The starting design is a 64-residue minibinder that lays its third strand alongside a strand of its target, the nucleoside triphosphate pyrophosphatase of Pleomorphochaeta sp.

Target sequence: MKNIILASNSKARLKLLKDNGFNVQVKATNIEEISDEKEPGKLVEDLANQKLQACLSTLDKPINSIVLAADTMLFYKNELIGKAKDKKEAYQTLKKLSNNQHQIYSSYAIYLPDNTLKSGYESVDVYFKNLSDLTIMHYLDNNEWIGAAGSYRIQGEGRSLVKQINGDFNVAVGLPLMSISDLIKLT

Starting design: MEYLFEYKIKEFKDKDGNVLAIRERRRYRYRDENGEEKEKTRFTYHFADVSDEFLKKNMKYFKF

Binder F43, Y45 and F47 form backbone hydrogen bonds with target G167, I165 and K163, and their rings cover the neighboring surface. Binder L55, in the helix, rests on target S160, while tail residues F62 and F64 meet target R159. All structures and binding effects here are computed, not measured. Each variant is compared with the template, the best design so far, and substitutions are always in the binder.

Q: Would you estimate that F43V, F47L, D52N and F62W strengthen, weaken or preserve binding?

A: They weaken it, by this estimate, and no reliable pose emerges. Binder F47 spans target R159 and V162 through I165, a patch leucine may fill less well, though any of the four substitutions could contribute.

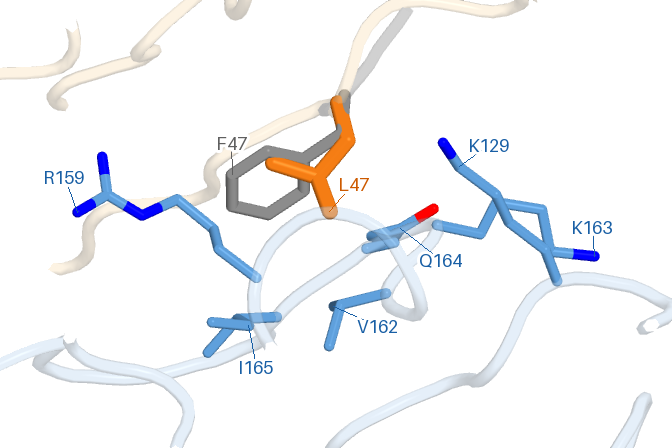
F47L overlaid on the template's pose near target R159, V162 and I165, with the old side chain gray, the new orange and target residues blue. Throughout, dashed lines are the polar contacts of just the one model drawn; the description keeps to bonds found in a majority of the models.

Q: True or false: D52M with L55Y is predicted to favor binding.

A: True, by a wide margin. Binder D52 only grazes target T135, whereas M52 lies against H138, Y139 and S160. Binder Y55 keeps leucine's contact with target S160, reaches E157 and hydrogen-bonds to R159. Methionine plausibly suits the aromatic patch better than a charged aspartate, but the credit is shared. This becomes the template.

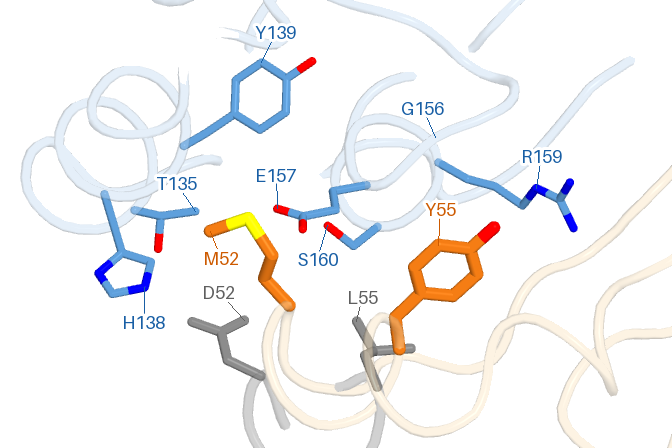
D52M and L55Y near target H138, Y139, R159 and S160, with the old binder laid onto the new pose.

Q: Do F43H, T44W, F47W and Y55N cost any predicted binding?

A: Yes, a great deal, and the binder cannot be placed with confidence. Tryptophan may be too bulky for the site binder F47 occupies, and asparagine too short to replace tyrosine along target R159.

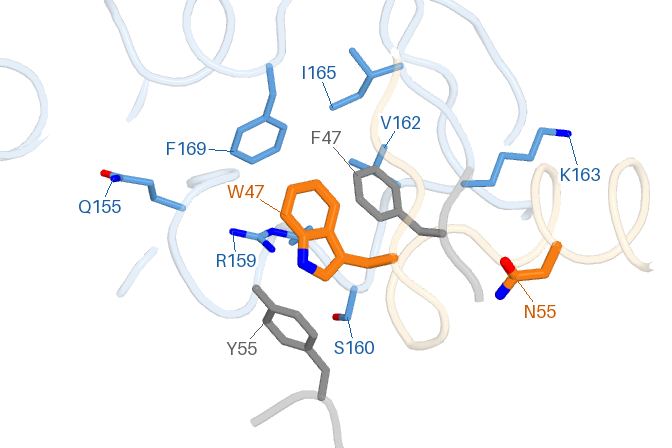
F47W and Y55N overlaid on the template's pose near target R159, S160 and F169.

Q: What is your estimate for Y45W, F62D, K63R and F64M: stronger, weaker or unchanged binding?

A: Weaker, by this estimate. Binder W45 keeps tyrosine's contacts with target I165 and F169, so suspicion falls on the tail. There, D62 gives up the backbone hydrogen bond and packing with target R159, R63 finds no steady partner, and M64 leaves target F169 and only brushes R159.

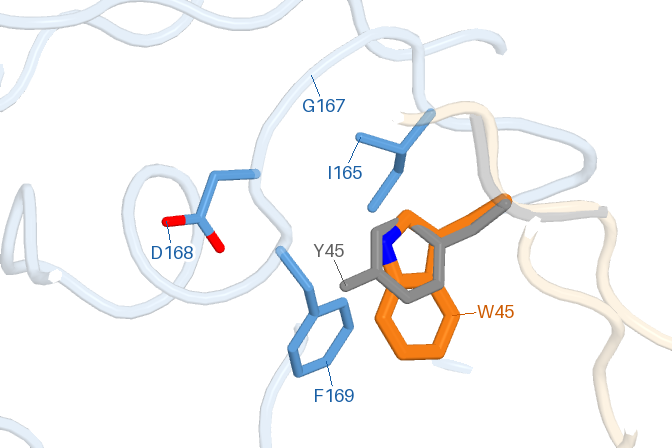
Y45W beside target I165 and F169.

Q: True or false: T41V with Y55K would favor modelled binding.

A: False; the pair strongly disfavors it. Binder V41 sits more fully on target M178, but K55 abandons target E157, R159 and S160, perhaps repelled by the arginine. The pose shifts, separating binder M52 from target H138 and Y139 and breaking binder D49's salt bridge to target K129.

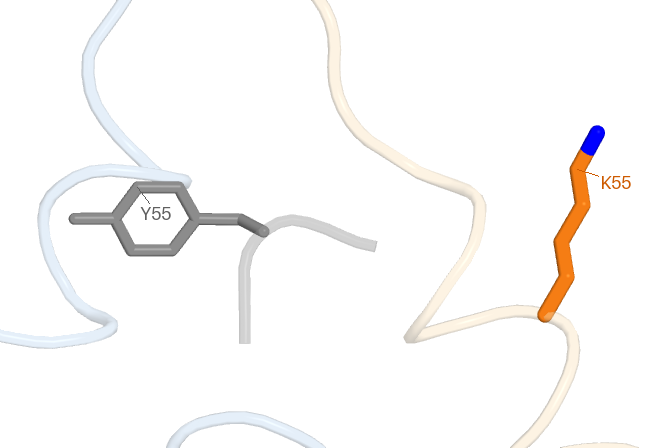
Y55K, with the old binder laid onto the new pose.

Q: Is there a predicted binding cost to F47K, M52L, K56R and F64Q?

A: Yes, a large one, with no dependable pose. Binder F47 and F64 both touch target R159 and F169. Replacing those rings with polar chains probably sacrifices hydrophobic packing, and the effects of M52L and K56R cannot be separated out.

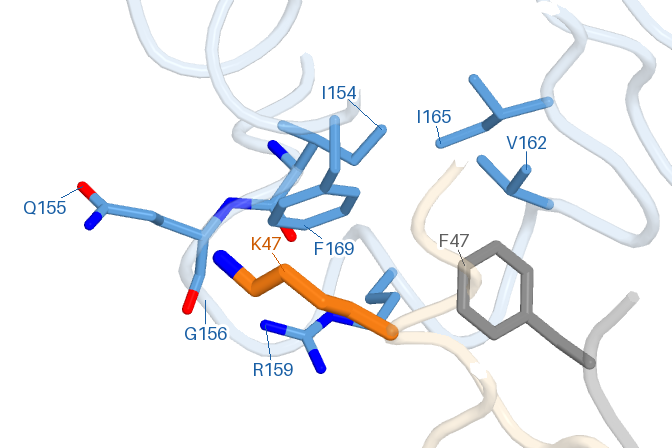
F47K overlaid on the template's pose near target R159, I165 and F169.

Q: Do you expect F43Q, T44S and Y55I to strengthen, weaken or preserve binding?

A: They roughly preserve it, by this estimate, and the template stays. Binder Q43 retains the backbone bond to target G167 and contact with M178, while binder S44 touches target N166 instead of Q164. Binder I55 still covers target R159 and S160 without a hydrogen bond. Elsewhere, the tail loses contacts with target R159 as binder E53 gains one with target H138.

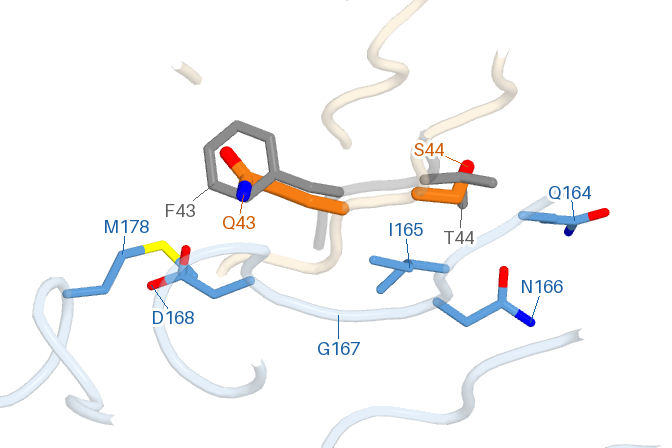
F43Q and T44S beside target Q164, N166, G167 and M178.

Q: True or false: F43V with M59A is expected to favor binding.

A: False; predicted binding falls. Binder V43 keeps the strand pairing but no longer reaches target D168 or M178, and A59 loses methionine's contact with target G156. Both shorter side chains cover less surface, which may explain the decline.

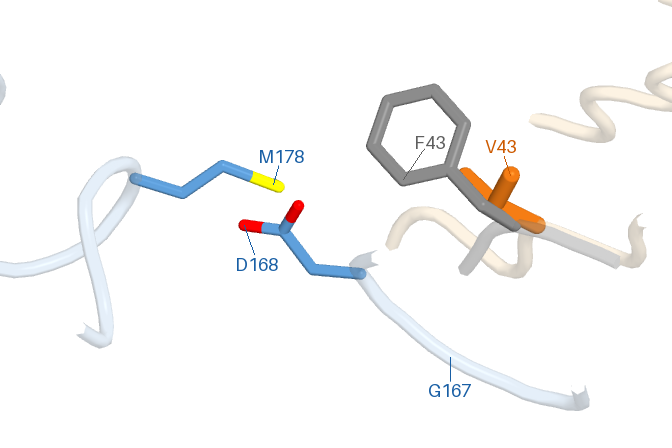
F43V beside target G167, D168 and M178.

Q: Do D49Y and F64A cost anything in computed binding?

A: Yes, heavily, and the pose becomes uncertain. Tyrosine cannot reproduce binder D49's salt bridge with target K129, and alanine lacks the ring that meets target R159 and F169. Either loss could matter.

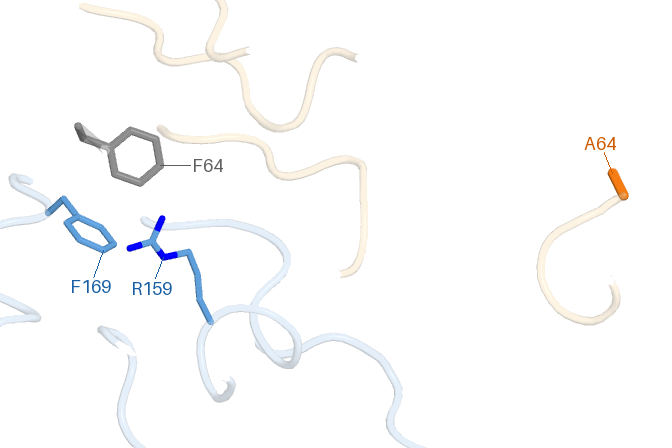
F64A overlaid on the template's pose near target R159 and F169.

Q: Would you estimate that R42K, Y55F and K63M strengthen, weaken or preserve binding?

A: They strengthen it, by this estimate, and all are carried forward. Binder F55 still covers target E157, R159 and S160, suggesting that tyrosine's hydrogen bond is dispensable. K63M removes a positive charge near target K15, possibly easing repulsion, and lightly touches target Q155 and R159. Binder position 42 has no steady contact either way.

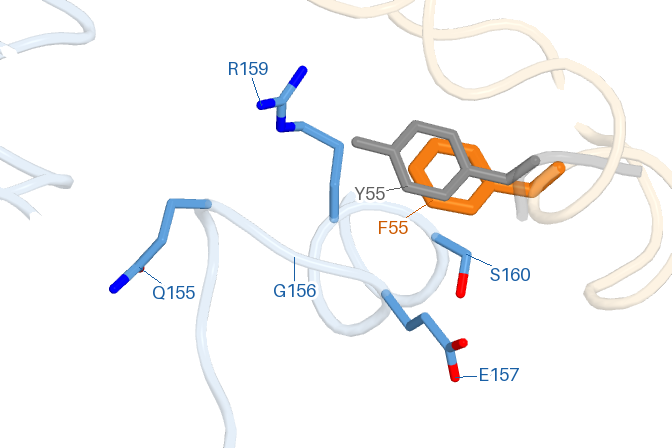
Y55F beside target E157, R159 and S160.

Q: True or false: E37L, V50I, F54Y and F62V would favor predicted binding.

A: True, and this becomes the template. The contacts do not explain the gain. Binder positions 37 and 54 make no lasting contact, 50 and 62 keep their backbone bonds to target K129 and R159, and binder D49 loses its salt bridge.

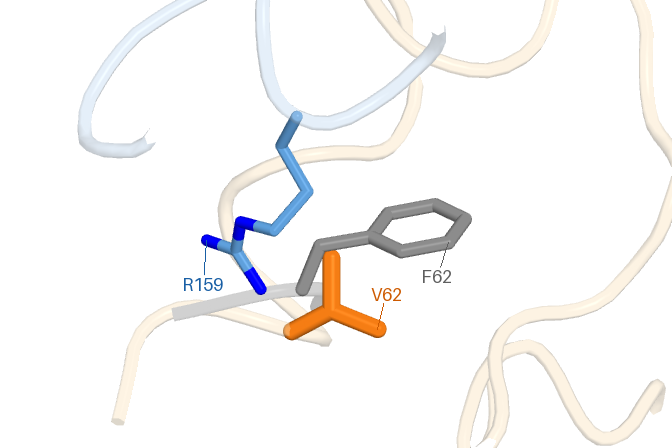
F62V beside target R159.

Q: Does T44I with K56L cost any modelled binding?

A: Yes, a lot, leaving no trustworthy pose. Leucine cannot form binder K56's salt bridge with target E157, a likely cause, although isoleucine at 44 may also sit poorly against polar target Q164.

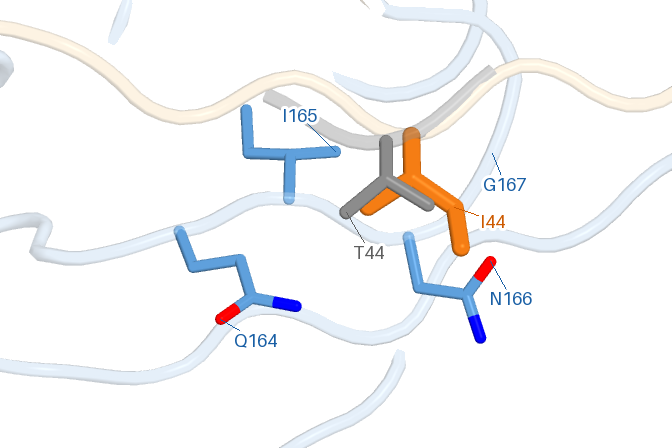
T44I beside target Q164 and N166.

Q: What is your estimate for I22T, I50V, K56R and M59P: stronger, weaker or unchanged binding?

A: Stronger, by this estimate, making this the template. Binder R56 keeps the salt bridge to target E157, T22 makes no steady contact, V50 only skims target K129 and S160, and P59 leaves target G156. The gain may be indirect: binder L20 acquires a backbone bond to target R159, and binder F43 and F47 regain target D168 and F169, respectively.

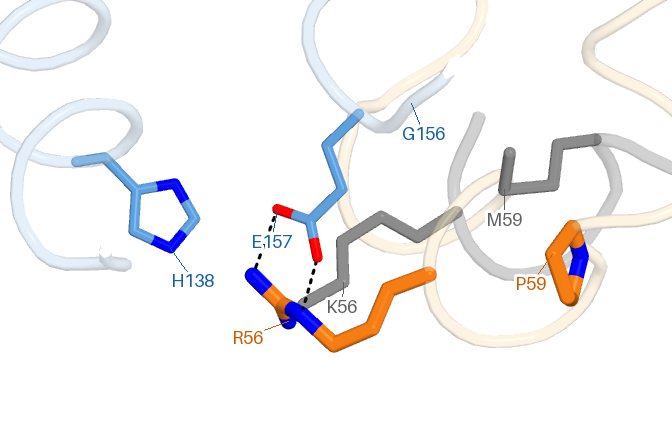
K56R and M59P near target H138, G156 and E157.

Q: True or false: L20F with F47T is predicted to favor binding.

A: False; it is strongly disfavored, and no convincing pose appears. Binder L20 bonds to target R159 through its backbone, which phenylalanine could in principle preserve. The likelier problem is that small threonine cannot fill the space of binder F47.

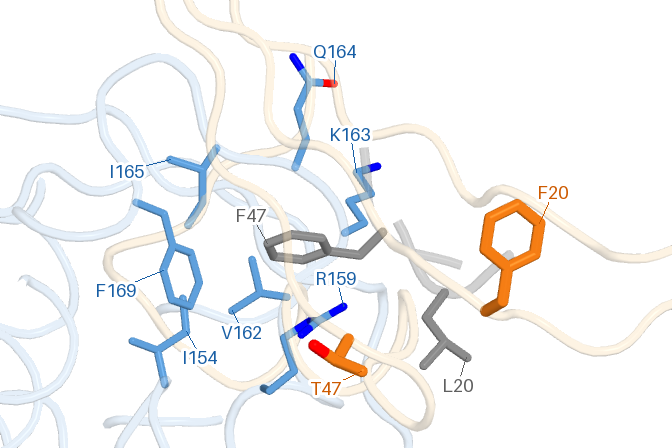
F47T and L20F overlaid on the template's pose near target R159, V162 and I165.

Q: Is there a computed binding cost to A21F, F47N and V62K?

A: Yes, a large one. Binder N47 keeps the strand pairing and adds hydrogen bonds to the backbone of target R159 and V162, but these apparently cannot replace the ring's packing. Binder K62 merely brushes target R159, losing valine's backbone bond and its contacts with Q155 and G156. Binder F21 finds no steady partner.

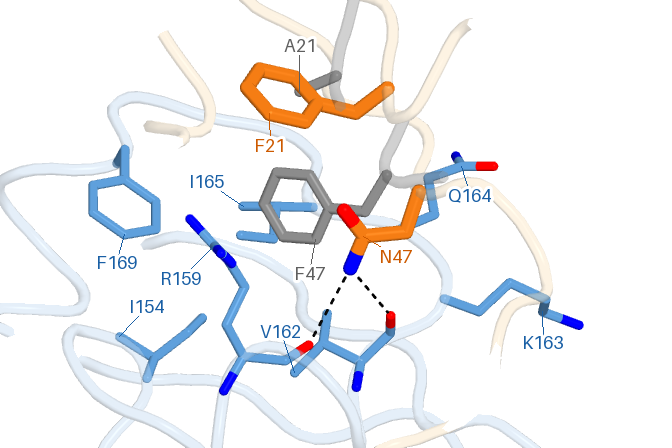
F47N and A21F near target R159, V162, K163 and F169.

Q: Do you expect F43T, Y45N, V50W and F55Y to strengthen, weaken or preserve binding?

A: They weaken it greatly, by this estimate, and the placement is unreliable. The binder strand loses the rings that cover target M178, I165 and F169, and tryptophan may crowd the loop at 50. Tyrosine at 55, tolerated earlier, is a less likely cause.

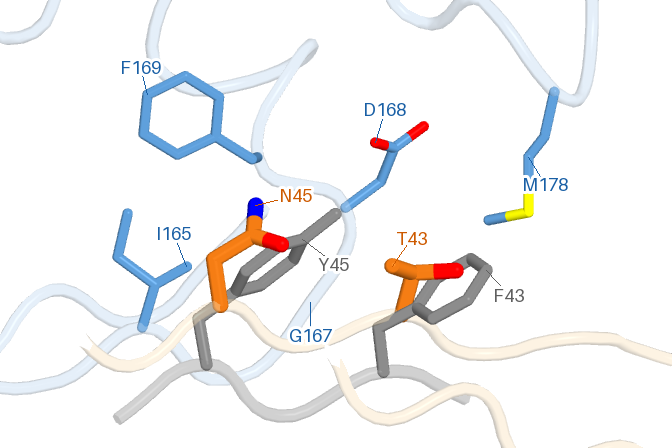
Y45N and F43T overlaid on the template's pose near target I165, F169 and M178.

Q: Do L20N, F47L, D49G and R56A cost any predicted binding?

A: Yes, a great deal, with no well-defined pose. The variant removes binder F47's ring along with the charges that pair with target K129 and E157, so packing and salt bridges probably suffer together.

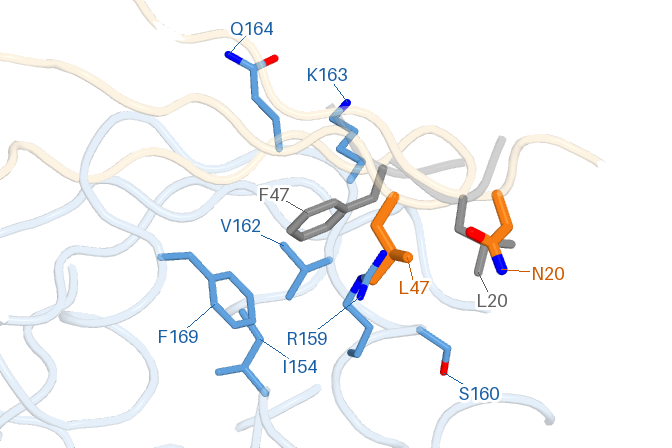
F47L and L20N overlaid on the template's pose near target R159, V162 and F169.

The best design overall is the template produced by I22T, I50V, K56R and M59P: MEYLFEYKIKEFKDKDGNVLATRERRRYRYRDENGELKEKTKFTYHFADVSMEYFRKNPKYVMF

It differs from the start by I22T, E37L, R42K, D52M, F54Y, L55F, K56R, M59P, F62V and K63M. It is predicted to bind far better, with a confidently modelled interface.

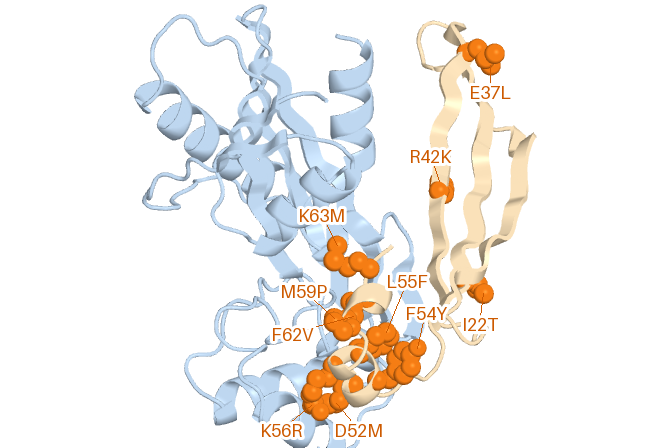
The final complex, with the target pale blue, the binder pale orange and side chains that differ from the start as orange spheres.

The predictions favor a binder strand paired with target K163 through G167 and carrying large side chains. Phenylalanine at binder 47 looks central, lying against target R159, V162, I165 and F169: every variant replacing it fares worse, though always with other substitutions present. An aromatic ring appears to suit binder 45, and 43 seems to need enough reach to touch target M178, as phenylalanine and glutamine do.

On the binder helix, the predictions favor methionine at 52 against target H138 and Y139, a hydrophobic or aromatic residue at 55 over target R159 and S160, and lysine or arginine at 56 opposite target E157. In the best design, binder D49 pairs with target K129, and a nonpolar tail of V62, M63 and F64 covers target L16, Q155, R159, F169 and V173. They disfavor variants that shrink the strand's rings, put lysine or asparagine at 47 or 55, charge position 62, remove the ring at 64 or neutralize position 56.